Tuning a minibinder against NADH dehydrogenase [ubiquinone] 1 alpha subcomplex assembly factor 3

The target, from Roseobacteraceae and possibly one domain of the protein: MAREGQTMIGQGMQLNEVTFSEARPVDGYGPGFFRVGGVLHNGALLVTATRLSSWGGYEDSASLIALVGTVDVVFIGTGSEIAHIPTALRQKLEEAGLGVEVMNSPAACRTYNVLLSEGRRIALAVLPV

The starting binder, 63 residues long: PRFRPLPPGAWRVVVFFIFGGRYWRLTVDFRDEEEMERFVRLMERLQELSNDLGENLAIRVER

A model of the two together, with the target as the first chain:
Amino acid sequence: MAREGQTMIGQGMQLNEVTFSEARPVDGYGPGFFRVGGVLHNGALLVTATRLSSWGGYEDSASLIALVGTVDVVFIGTGSEIAHIPTALRQKLEEAGLGVEVMNSPAACRTYNVLLSEGRRIALAVLPV
Amino acid sequence: PRFRPLPPGAWRVVVFFIFGGRYWRLTVDFRDEEEMERFVRLMERLQELSNDLGENLAIRVER
């Protein structure tokens, strides 16, 4: 039974239950809010494996810079539709050594959840839809 | 748990979803790009439905 960790699917396909001990995925969203670990949060949000707080949006680079050394990449969710982030914000984060990925907020949440489930060191900074 | 490395010339589609109050990761490897693309298109339709319901289904493709 070399494949017992794969839980019942043959080679090339694997279904696993994911358990989050401390980290909490974004499990829902709607206009003006996110649901994280079953709890509703209004407004822009900053989430990591160990942190959940309000995010001050594009003007709040300080909260993201504080993550240097604890995460490798920051996913920035731009709201309901993808948009450019300020060039100065991207440059500041990249100069501090953080990877920066920009996408609309639903996509950012989904990408964050997948990478969190894989044990990646990532942060999610999202504007609400 | 870790999943196995992706062989050269293959594609891996990862689908993360919530069902029954539990979190699931489905990983599917393809050696045929056309088959992989068909699967991805199907999952993208499911993702659209999931978005309409405010649920969280995510698709990631790697090579």

The binder's second strand pairs with the target's strand from Met13 to Val18. Its neighboring strands face a target helix bearing Arg110, Val114 and Glu118, and one of its loops lies near target Asp27 and Tyr29. All structures and binding effects here are computed predictions rather than measurements. Each variant makes swaps in the working design, the best binder so far.

1. What does F16Y+R25Q+N51Y do? Binder Phe16 nestles among target Phe20, Asn113, Val114 and Ser117, while Arg25 hydrogen-bonds to target Ser117 and Asn51 to target Tyr29. The variant ranks worse, with no reliable placement on the target. An added hydroxyl may crowd the Phe16 pocket, but no swap can be singled out.

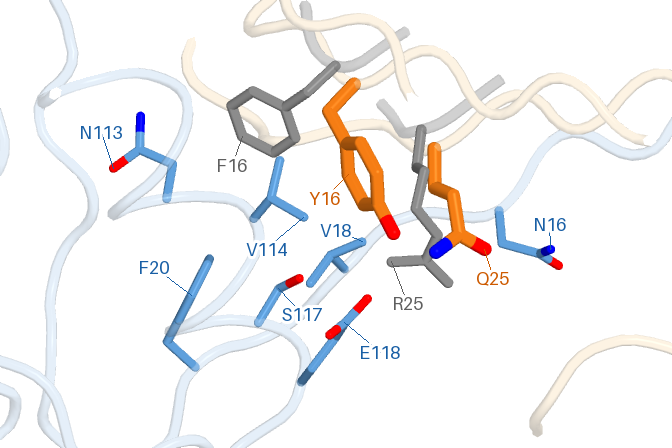
R25Q and F16Y near target Val18, Phe20 and Ser117, with old side chains gray, new ones orange and target residues blue. Only one of the repeated predictions is pictured each time, with dashes for its possible hydrogen bonds; the discussion ignores those that don't recur across predictions.

2. How does L26H fare, in a second-strand leucine lying against target Met13 and Leu15? It ranks worse, and the binding pose becomes uncertain. Polar histidine is probably a poor partner for these greasy side chains.

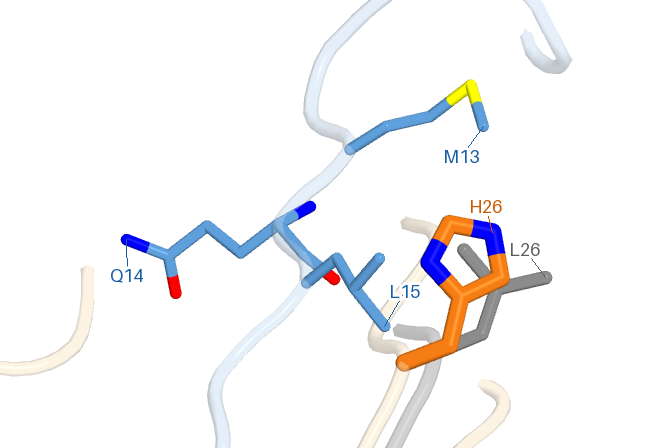
L26H beside target Met13, Gln14 and Leu15.

3. What comes of I18M+Y23L+Q47I? Binder Ile18 touches target Asp27, and Gln47 hydrogen-bonds to target Arg110. Binder Tyr23 covers target Val18, Phe20 and Pro25 and hydrogen-bonds to Asp27. The result ranks worse and lacks a dependable pose. Losing tyrosine's broad ring is one plausible cause.

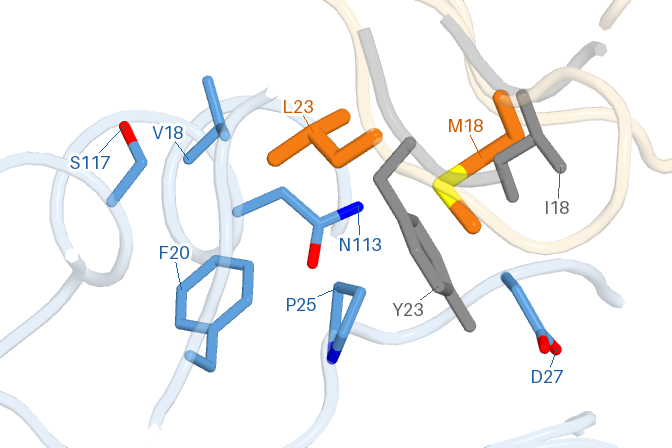
Y23L and I18M near target Phe20, Pro25 and Asp27.

4. Does T27V matter, where the binder's backbone pairs with target Gln14? The ranking is about the same, and the working design keeps threonine. Valine preserves the pairing, probably because both are branched residues that suit strands.

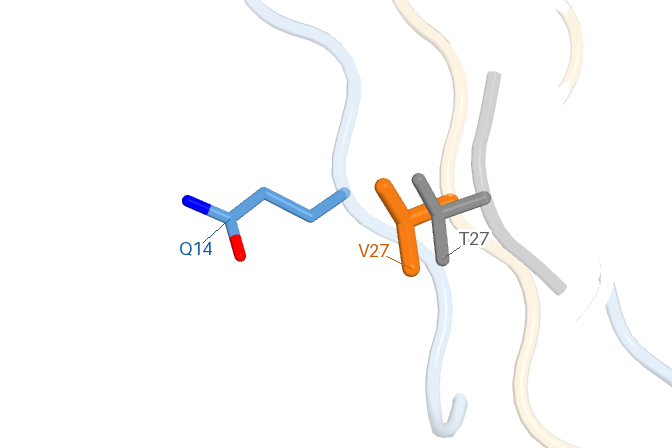
T27V beside target Gln14.

5. And L57F, in a third-strand residue that only grazes target Arg110? It ranks about level and is set aside. Phenylalanine grazes Arg110 too. Elsewhere, binder Glu55 gains a salt bridge to target Arg35 and binder Gln47 loses its hydrogen bond, with no clear net effect.

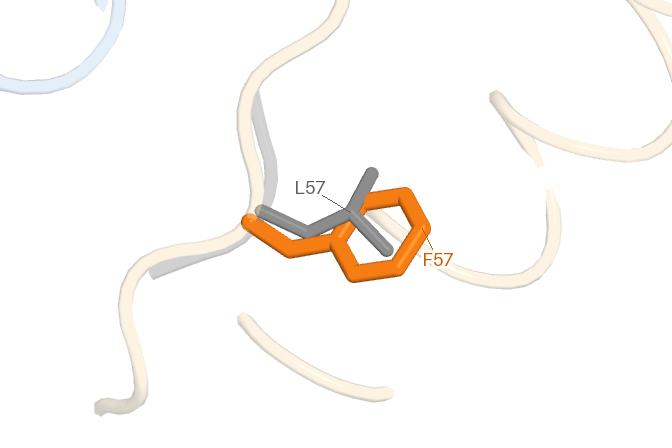
L57F, with no target residue close enough to draw.

6. What follows from F17W+D29A+R60K? Binder Phe17 rests on target Leu15, and Asp29 pairs with the backbone of target Gly12. Binder Arg60 lies over target Val114 and Leu115 and forms a salt bridge with Glu118. The ranking hardly moves, so nothing carries forward. Tryptophan has no steady contact, but alanine retains the backbone bond and lysine the packing and salt bridge, which may explain the tolerance.

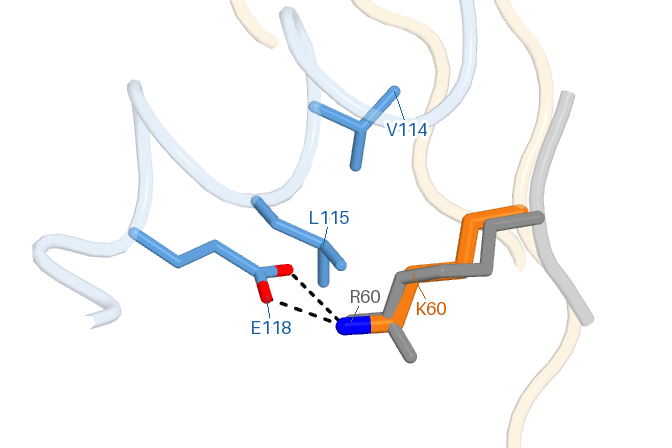
R60K with target Val114, Leu115 and Glu118.

7. Where does I18H+R22W+N56H lead? Binder Ile18 and Asn56 both touch target Asp27, Asn56 also bonds to the backbone of target Val26, and binder Arg22 pairs with target Glu17. This variant ranks worse, without a trustworthy pose. Tryptophan cannot form the salt bridge, though either histidine could also be responsible.

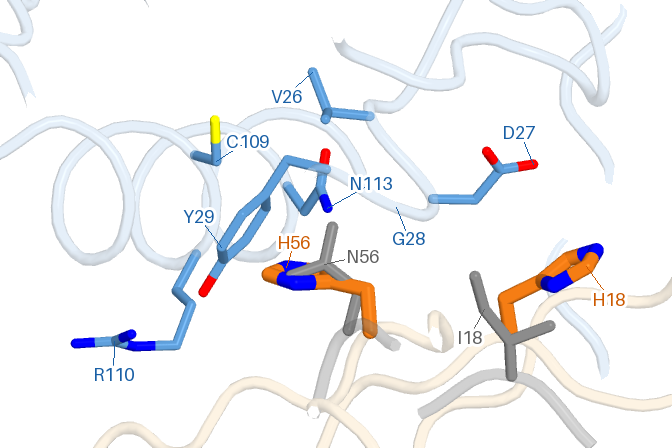
N56H and I18H near target Val26, Asp27 and Tyr29.

8. What about F16M+F17W+R25Q? The binder's phenylalanines meet the target helix and target Leu15, respectively, and its Arg25 reaches target Ser117. The design ranks far worse and cannot be placed with confidence. Since F17W was tolerated in variant 6, suspicion falls on the other swaps.

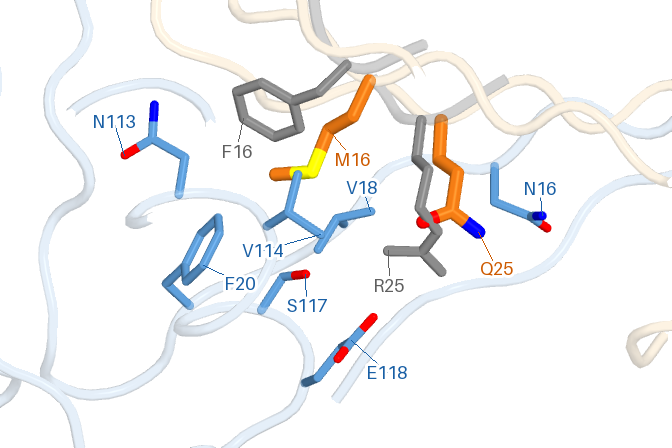
R25Q and F16M near target Phe20, Val114 and Ser117.

9. What is the effect of F3V, in a binder loop that leans on target Glu118? It ranks about the same and is not adopted. Valine makes no lasting contact, suggesting that the ring contributes little.

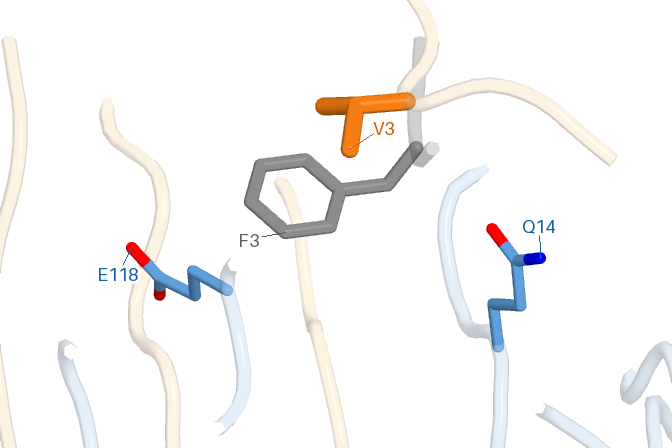
F3V near target Gln14 and Glu118.

10. How does R25G turn out? Binder Arg25 pairs with the backbone of target Asn16, touches Val18, and bonds to Ser117's side chain and backbone. Glycine ranks worse, leaving the pose in doubt. It removes the side chain that reaches the target helix, and its flexibility may also loosen the binder's strand.

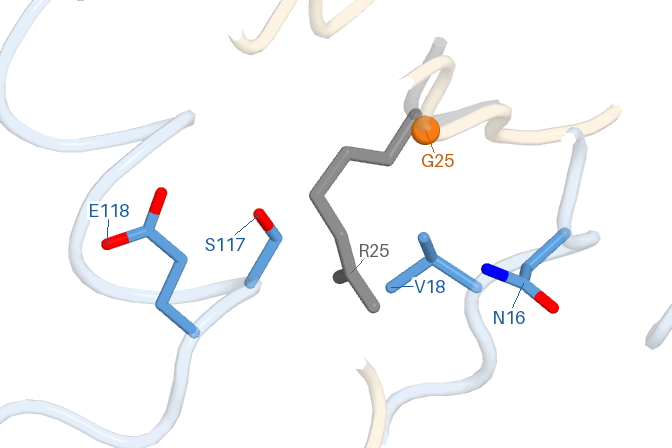
R25G with target Asn16, Val18 and Ser117.

11. What happens with F16T+R25K+N56R, at the binder's pocket ring, its link to target Ser117 and its loop contact with target Val26 and Asp27? The combination ranks far worse, and no convincing pose emerges. Threonine probably underfills the pocket, and lysine keeps arginine's charge without its spread of hydrogen-bond donors, but these effects cannot be separated.

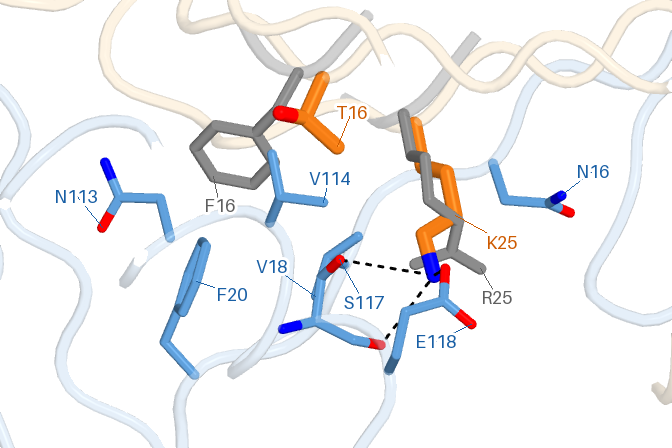
R25K and F16T near target Phe20, Val114 and Ser117.

12. How about Y23R+L57N+A58L? Binder Tyr23 covers target Val18, Phe20 and Pro25, while binder Leu57 brushes target Arg110 and Ala58 sits against it. The outcome ranks far worse, with an unreliable pose. Arginine may suit that nonpolar patch poorly, or leucine may be too bulky at position 58.

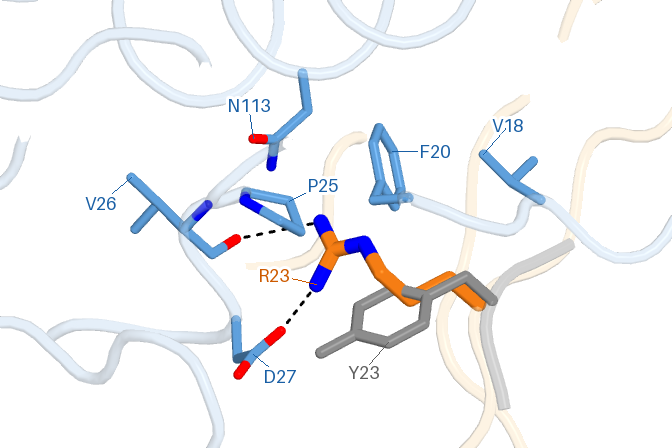
Y23R near target Val18, Phe20 and Pro25.

13. Does E55A change anything, at a binder loop residue with no steady target contact? It ranks better and becomes the working design. Alanine only skims target Tyr29 and Arg110, and binder Gln47 loses its hydrogen bond, so the contacts explain little. Removing a negative charge near target Asp27 may help.

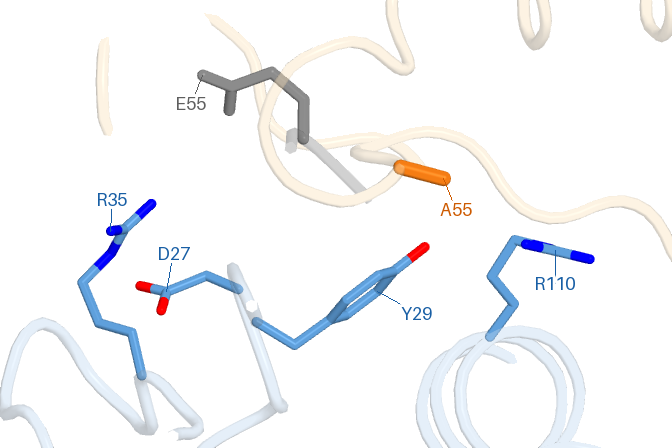
E55A near target Asp27, Tyr29, Arg35 and Arg110.

14. What does F16M do alone, now that binder Phe16 touches target Pro25 as well as Phe20 and the helix? It ranks worse. Methionine keeps the other contacts but misses Pro25, suggesting that a flexible chain fills this pocket less well than a flat ring.

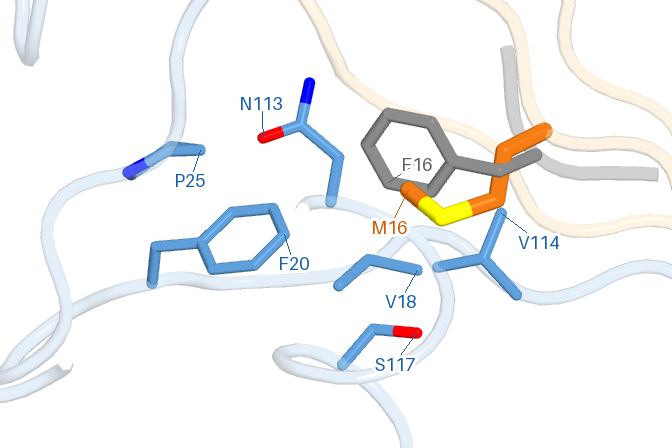
F16M among target Phe20, Pro25, Asn113 and Val114.

15. And L53T, where the binder loop just brushes target Tyr29? This ranks better, and threonine joins Ala55 in the working design. It lightly touches target Asp27, Gly28 and Arg35. A smaller, polar residue may suit these surroundings, though such faint contacts leave the reason open.

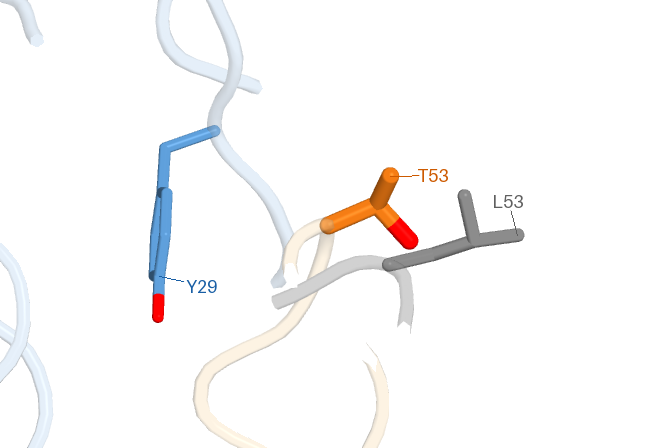
L53T near target Tyr29.

16. What comes of F17L, at the binder ring resting on target Leu15? The variant ranks worse. Leucine makes no steady contact, and binder Ala58 loses touch with target Val114. Tryptophan also lost Leu15 in variant 6 without evident cost, so aromatic bulk may matter more than that contact.

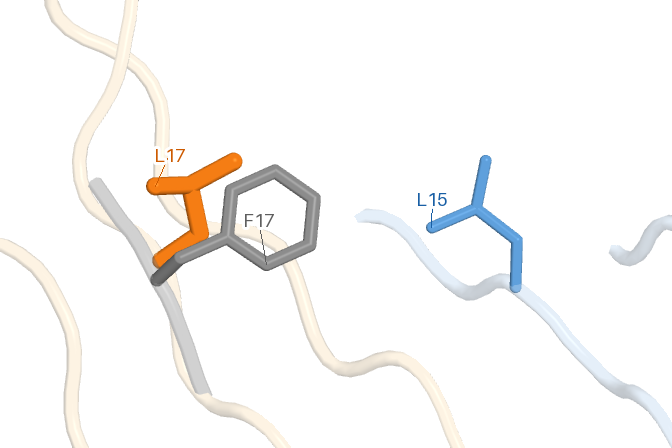
F17L beside target Leu15.

17. How does F16I+W24L+D29Y fare? Binder Phe16 occupies its pocket, Trp24 spans target Leu15 and Glu17, and binder Asp29 pairs with target Gly12. It ranks far worse, with no credible pose. Giving up both aromatic rings probably costs packing, although the individual effects are unknown.

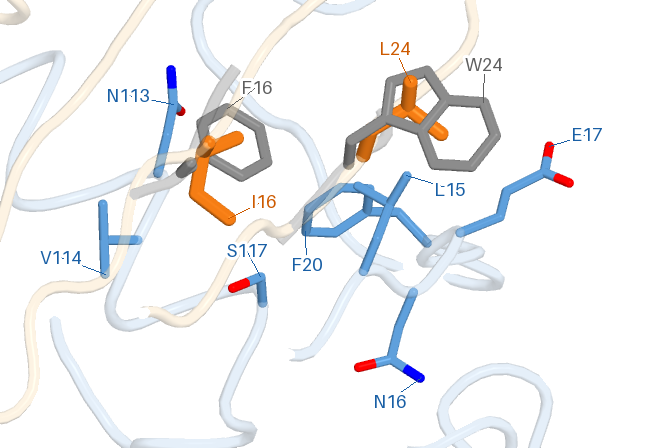
F16I and W24L near target Leu15, Glu17, Phe20 and Val114.

18. What does R2N+G54S+N56R bring? Binder Arg2 grazes target Gln14, Glu118 and nearby residues, Gly54 skims target Asp27 through Tyr29, and Asn56 now only brushes Asp27. The variant ranks better, and all three swaps are kept. Binder Asn2 grazes target Gln14, Ser54 gains a backbone hydrogen bond with target Arg110, and Arg56 settles against target Asp27. Binder Asp52, Thr53 and Ala55 also gain contacts with target Tyr29 or Asp27. A better-seated loop is the likely reason, though no single swap can take the credit.

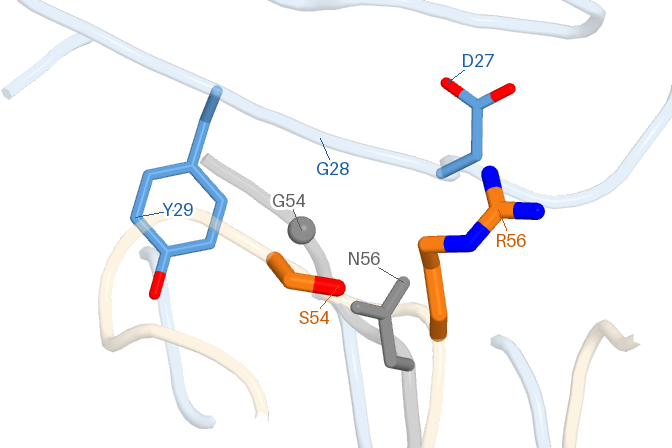
G54S and N56R near target Asp27, Gly28 and Tyr29.

The best design overall carries R2N+L53T+G54S+E55A+N56R and ranks far better than the start, with a confidently predicted interface: PNFRPLPPGAWRVVVFFIFGGRYWRLTVDFRDEEEMERFVRLMERLQELSNDTSARLAIRVER

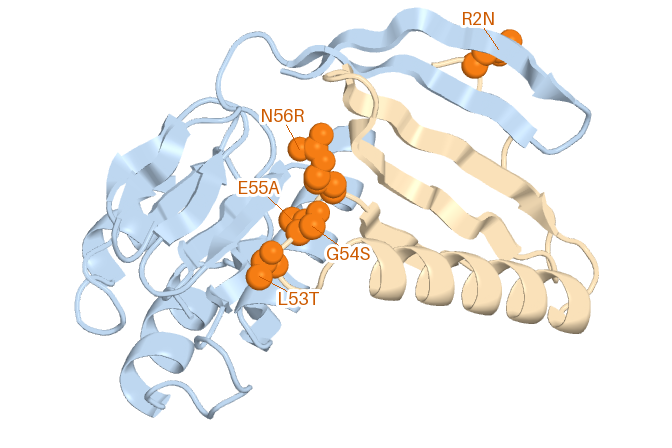
The final complex, with the target pale blue, the binder pale orange and side chains that differ from the start as orange spheres.

What does this target want? The predictions favor a binder strand paired with target Gly12 through Val18, supported by well-fitted side chains. These are phenylalanine at binder position 16 against the target helix and Pro25, an aromatic ring at 17, nonpolar leucine at 26 against target Met13 and Leu15, and arginine at 25 reaching target Ser117. Binder Arg22, Tyr23 and Trp24 also look worth keeping, though they were changed only in combinations. Binder position 60 pairs with target Glu118 as either arginine or lysine, and positions 3, 27 and 57 show some latitude.

Beside target Asp27 and Tyr29, the predictions favor a binder loop with small residues at 53 through 55 that makes backbone hydrogen bonds, with Arg56 supported only as part of a group. They argue against glutamate at 55, leucine at 53 or 17, histidine at 26, glycine at 25 and giving up Phe16.